Client: Which surface of the target does this minibinder cover? The target is a xylose isomerase-like TIM barrel domain-containing protein from a Nitrospirota bacterium.

Target sequence: MVSPHVHVPYIKIGEYFSFIKENRINLEIYLSSNSLDSLRDNDIKELKKRLDYKPSLSLHAPFMDLSPGAVDNKIRNVTMERFSQVFEIAEILNPKVIVFHSGYEKWKYAKRVDIWLEESLEFKVDDGKTWF

Starting binder: MFTKEEAEAVLKVAKILAKNGIPGTIRLGDYEIYVDPDDDGGVVLTIKDENGNEITIRLIPDN

Folding the sequences together gives this model.
């Protein structure tokens, strides 16, 4: 039911691919902001094809210098743009979970990107209550 | 903490990382498990729950 996932930065998957595939490693793929900026049109679809041993997948959204609950609206907007890039990737990889940091607290949403988008709007309101 | 099944699954992955000299982080549910291989084939596991509580376990080589 619950299987352990190894946190692997997206940019390291290629380097460790033989190890990952031979050991049938389940992945929490970390999508740093730099990784997101480096993606080409078909990179994620090619990754999905390479992961043909059908691992259990999760994603980890970028978090450095980001804050979905920030008082500054420009920081919130940039944060949501980064999260939207992760959701686009999730439509391709179909992960079970996407992990986010909300500034001072980790939180997770279940799979299905459309459900997460609704939760993110409510998340913005809910998280504001704990940061004063 | 972990059920027996969960502990066995985490240890299996942790030993794979350790035997290959690859430090890493394992996620299982709300737990993070930091795996830090020793030079002598052992490994240090730091288990962190969702509340930030940490337990450190040292596994000595048995193979």
């Amino acid at each position: 039911m619950v299987s352990p996932h190894v946190h692997v930065p997206y940019i390291k998957i290629g380097e460790y691919f033989s190890f990952i595939k031979e050991n049938r490693i389940n992945l929490e793929i970390y999508l740093s902001s730099n990784s997101l900026d480096s993606l080409r049109d078909n990179d994620i679809k090619e990754l999905k094809k390479r992961l043909d041993y059908k691992p259990s997948l999760s994603l980890h959204a970028p978090f450095m210098d980001l804050s979905p609950g920030a008082v500054d609206n420009k920081i919130r907007n940039v944060t949501m743009e980064r999260f939207s890039q992760v959701f686009e990737i999730a439509e391709i990889l179909n992960p079970k979970v996407i992990v986010f940091h909300s500034g001072y607290e980790k939180w997770k949403y279940a799979k299905r990107v459309d459900i997460w988008l609704e939760e993110s709007l409510e998340f913005k309101v809910d998280d504001g209550k704990t940061w004063f | 903490m972990f059920t027996k099944e969960e502990a066995e699954a985490v240890l299996k992955v942790a030993k794979i990382l350790a035997k290959n000299g690859i430090p890493g982080t394992i996620r299982l549910g709300d737990y993070e498990i930091y795996v830090d291989p020793d030079d002598d084939g052992g490994v240090v596991l730091t288990i962190k729950d969702e509340n930030g509580n940490e337990i450190t376990i040292r596994l000595i080589p048995d193979n």

Consultant: It covers the target's N-terminal loop (V2 to P4), the following strand (H5 to H7), a helix bearing Y16, F19 and N23, and nearby strand residues including E28 and V99. The binder meets these mainly with its first helix, its first strand and the loop between them. All structures and binding effects here are model predictions, and experiments might show something different.

Client: Trial 1 makes the mutations I26F and L28Y. What happens?

Consultant: Computed binding goes down sharply. In the starting binder's first strand, I26 rests against target P4, and L28 against V2 and P4. With both replaced, no reliable placement emerges. Aromatic rings may be too bulky here, though neither mutation can be blamed individually.

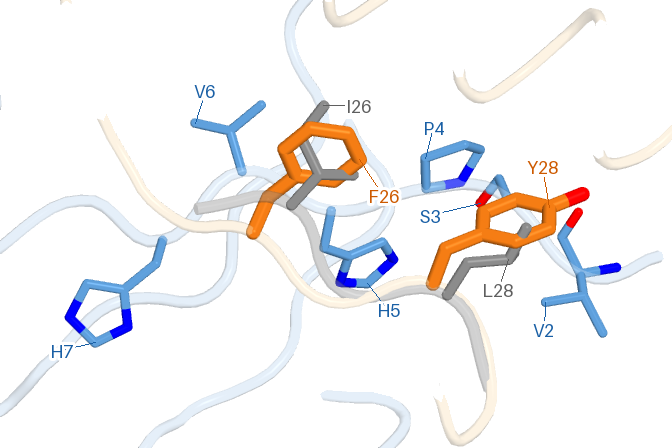
I26F and L28Y overlaid on the earlier pose beside target V2 to H7, with old side chains gray, new ones orange and target residues blue. Throughout, dashed lines are the polar contacts of just the one model drawn; the description keeps to bonds found in a majority of the models.

Client: What does I22V do in trial 2?

Consultant: Predicted affinity decreases. From the binder's loop, I22 reaches target Y16 and F19. Valine holds neither contact consistently, and the binder moves. Being one carbon shorter, it probably falls short of these rings.

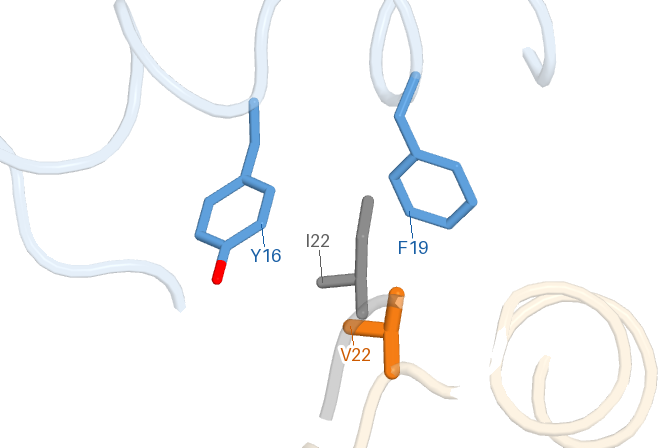
I22V with target Y16 and F19.

Client: And V10P with I22N in trial 3?

Consultant: That is a much poorer predicted binder, with no dependable docking arrangement. Binder V10 only grazes target P4, but proline could disrupt its helix. Asparagine puts a polar amide where I22 meets the target's aromatic rings. Either or both could be responsible.

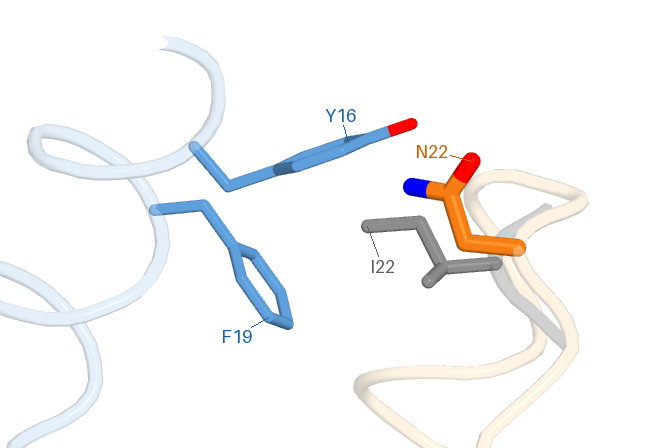
I22N overlaid on the earlier pose, with target Y16 and F19.

Client: Trial 4 tries I26H.

Consultant: Predicted affinity decreases steeply, and the binder's position becomes uncertain. Histidine's flat, polar ring is probably a poor substitute for isoleucine against the nonpolar ring of target P4.

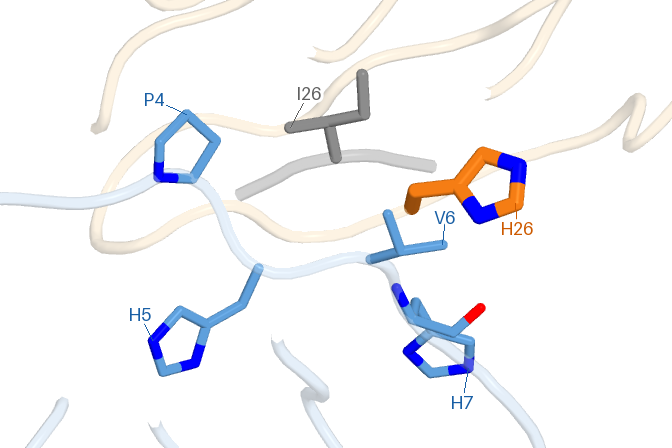
I26H overlaid on the earlier pose, with target P4 to H7.

Client: How does D30N fare in trial 5?

Consultant: Computed binding is essentially unchanged, so the starting design remains the current lead. D30, in a binder loop, forms a salt bridge with target K108, while neutral asparagine finds no lasting partner. That bridge seems to contribute little, as is common for exposed charge pairs.

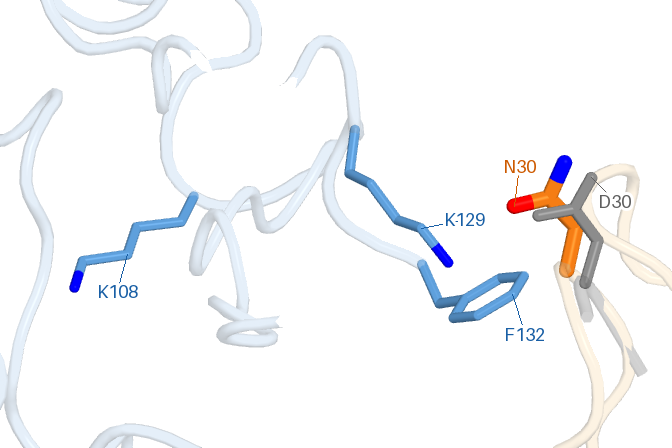
D30N with target K108, K129 and F132.

Client: What about I26T in trial 6?

Consultant: It gives a far poorer predicted binder that cannot be placed with confidence. Threonine keeps isoleucine's strand-friendly branching, but is smaller and carries a hydroxyl. Together with the histidine result, this suggests that the binder needs a well-fitting hydrocarbon side chain against target P4.

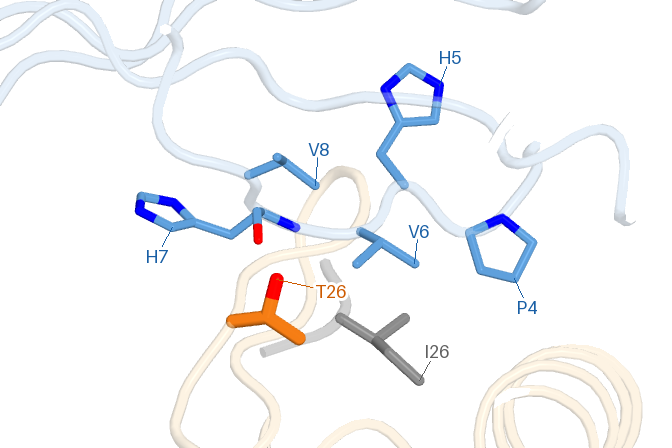
I26T overlaid on the earlier pose, with target P4 to V8.

Client: Trial 7 is R27D. What is the result?

Consultant: Computed binding goes down a long way. Binder R27 makes a backbone hydrogen bond with target H5, lies against E28 and V99, and forms a salt bridge with E28, although it also sits near the positive K106. With aspartate, no trustworthy complex emerges. A short acid probably loses the reach while bringing negative charge toward target E28.

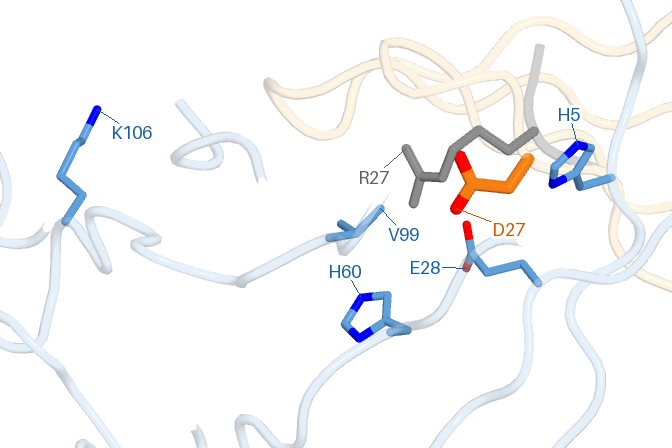
R27D with target H5, E28, H60, V99 and K106.

Client: And F2M with G24A in trial 8?

Consultant: Predicted affinity increases, and this becomes the current lead. Binder position 2 has no persistent target contact with either side chain. In the first strand, A24 lightly brushes target V6, where glycine had no regular contact, and the binder settles differently. The added methyl might improve the fit or stiffen the strand, but the two mutations cannot be separated.

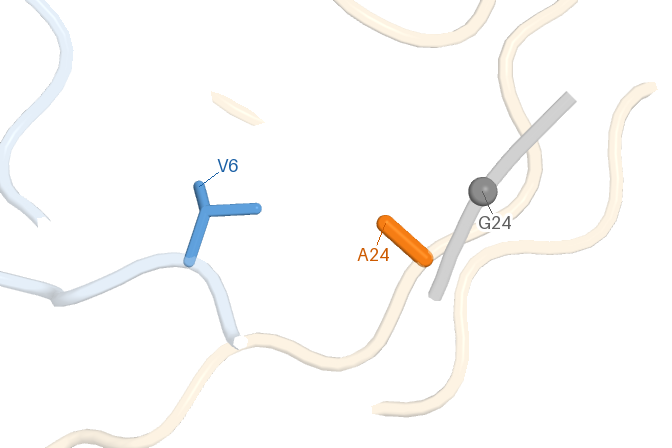
G24A with target V6.

Client: What follows from L28R in trial 9?

Consultant: It is a much poorer predicted binder than the current lead, and its placement is unreliable. Binder L28 covers target V2 and P4, a nonpolar patch that presumably offers nothing to compensate arginine's charge.

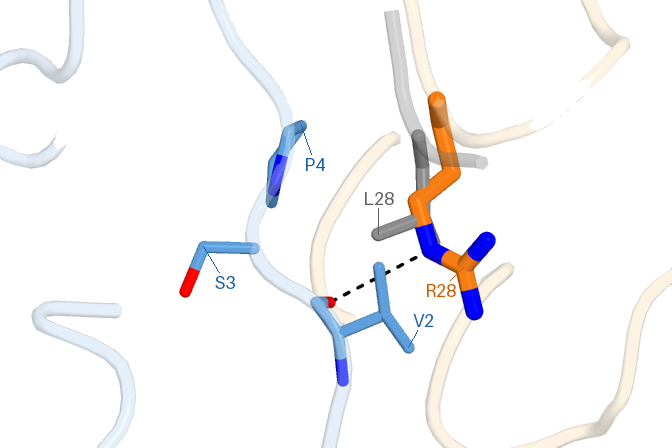
L28R with target V2, S3 and P4.

Client: How about R27E in trial 10?

Consultant: Predicted affinity decreases greatly. The binder moves but keeps its backbone hydrogen bond to target H5. Glutamate still touches target E28, now setting like charges together in place of the salt bridge, and the V99 contact disappears. As with aspartate, charge reversal is a likely cause, and backbone pairing does not appear to make up for it.

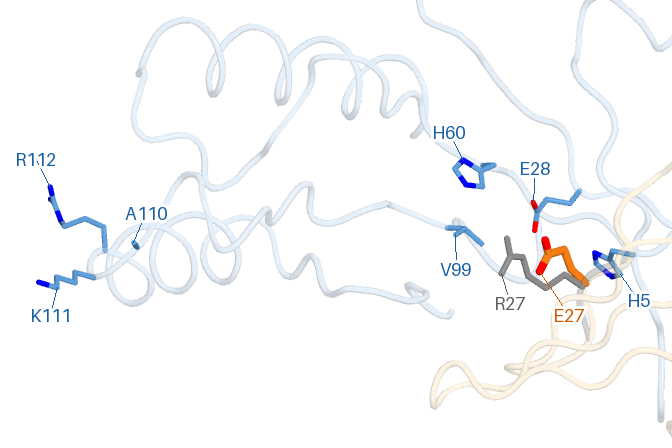
R27E with target H5, E28, H60, V99 and A110 to R112.

Client: Trial 11 introduces I55E.

Consultant: Computed binding goes up, and I55E joins F2M and G24A in the current lead. Position 55 lies in the binder's fourth strand, and neither side chain keeps in touch with the target, so the contacts do not explain the gain.

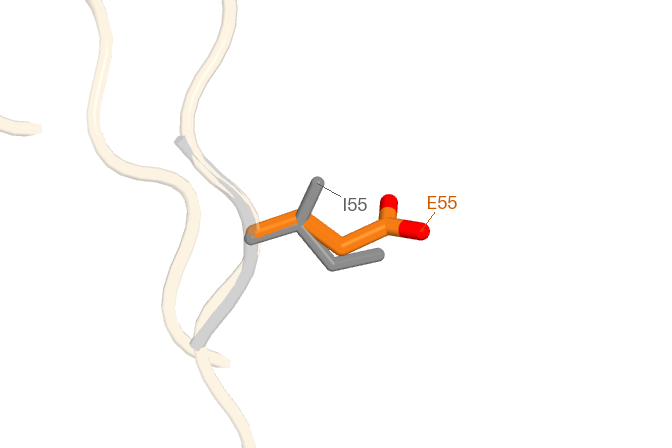
I55E, with the old binder overlaid on the new pose and no target residue close enough to draw.

Client: What does T46I do in trial 12?

Consultant: Predicted affinity stays about level, and the mutation is not kept. Neither residue at this site in the binder's third strand engages the target consistently. The binder does move, separating its V10 from target P4, its I22 from F132 and its P23 from W131, at no evident net cost.

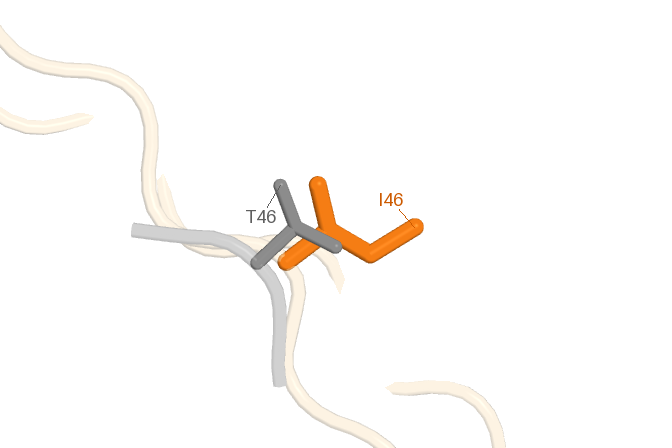
T46I, with no target residue near enough to show.

Client: And K48R in trial 13?

Consultant: Computed binding holds roughly steady, so the current lead stands. The swap keeps a positive charge on the binder's third strand, with no stable target contact before or after. The binder repositions and its D36 leaves target W131, apparently a dispensable contact.

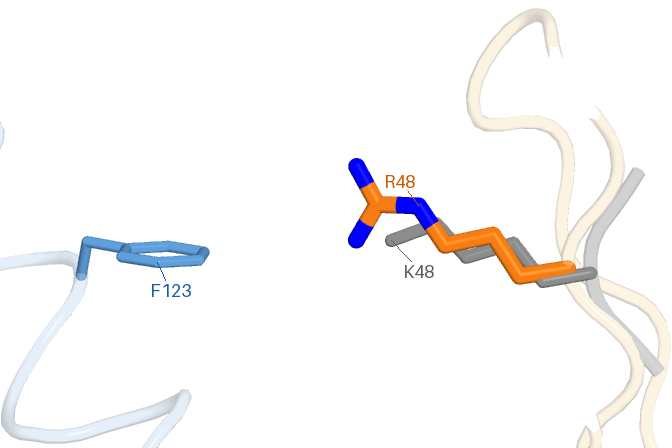
K48R with target F123.

Client: What happens with I60P in trial 14?

Consultant: This is a better predicted binder and becomes the current lead. Position 60, in the binder's C-terminal loop, has no sustained target contact either way. The binder adjusts its seating, with its I22 and A24 leaving target F132 and its P23 leaving W131. Proline may restrain the tail, but the contacts offer no clear explanation.

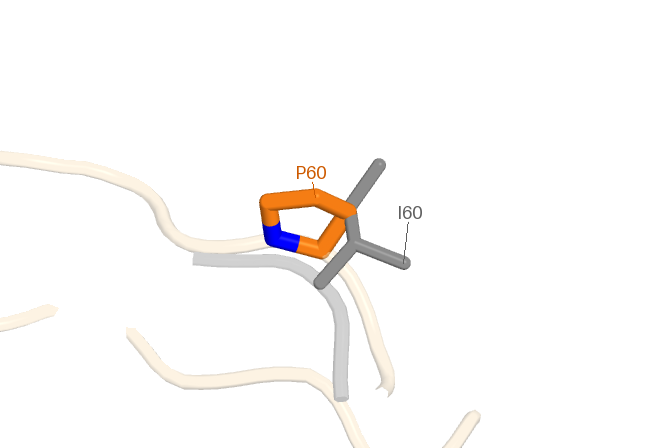
I60P, with no target residue close enough to draw.

Client: Trial 15 combines V10M and L17A.

Consultant: Computed binding goes down heavily, and no convincing bound arrangement remains. In the current lead's helix, V10 sits against target P4, and L17 against V6 and F19. Methionine could crowd the first site while alanine leaves a gap at the second, but their separate effects are unknown.

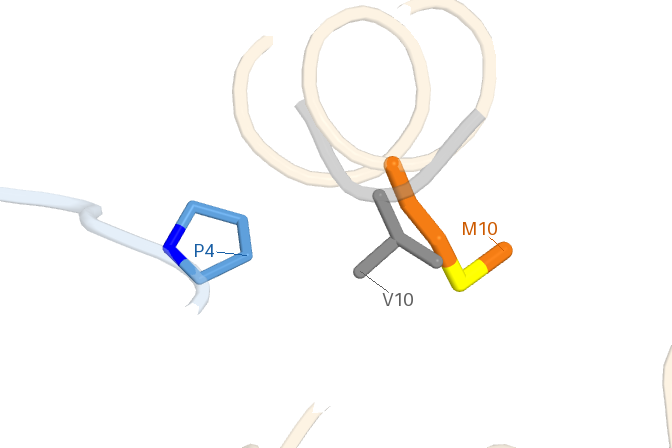
V10M overlaid on the earlier pose, with target P4.

Client: And N20M with R27V in trial 16?

Consultant: Predicted affinity decreases by a wide margin. In the binder's helix, M20 keeps asparagine's contact with target F19 and adds Y16, but binder L17 and I22 both lose F19. V27 retains the backbone hydrogen bond to target H5 while giving up the E28 salt bridge and the contacts with E28 and V99. That fits the other replacements of R27, although N20M may share the blame.

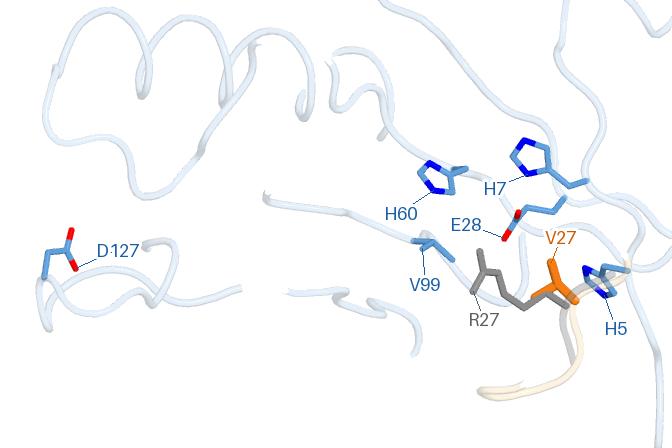
R27V with target H5, H7, E28, H60, V99 and D127.

Client: Which design is best overall?

Consultant: The one from trial 14, carrying F2M, G24A, I55E and I60P. It is a far better predicted binder than the start, and its interface is modelled with confidence.

Final binder: MMTKEEAEAVLKVAKILAKNGIPATIRLGDYEIYVDPDDDGGVVLTIKDENGNEETIRLPPDN

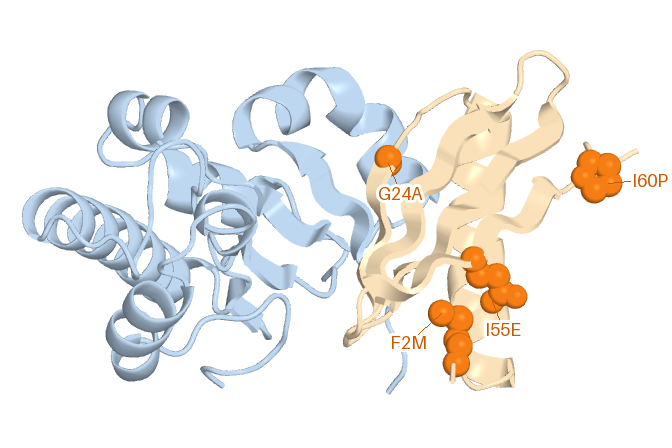
The whole final complex, with the target pale blue, the binder pale orange and side chains that differ from the start as orange spheres.

Client: So what does this target want from a binder?

Consultant: The predictions favor close nonpolar cover for target V2 and P4, supplied by binder I26 and L28 together with A9, V10 and V13 in the helix, while E5 and E6 also lie against V2. They favor hydrophobic side chains with enough reach around target F19: binder I16, L17 and I22, with N20 alongside. Between these patches, binder T25 and R27 pair their backbones with target H7 and H5, and position 27 does best with a long, positive side chain that reaches target E28 and V99.

They disfavor polar residues at binder position 26, arginine at 28, acids at 27 and a shorter side chain at 22. Paired aromatics at 26 and 28 also fare badly, as do the tested double mutations involving the helix. The salt bridge to target K108 and the contacts with W131 and F132 look optional. The predicted gains come from positions with little or no direct contact, so the results favor keeping the central interface intact and varying the binder around it.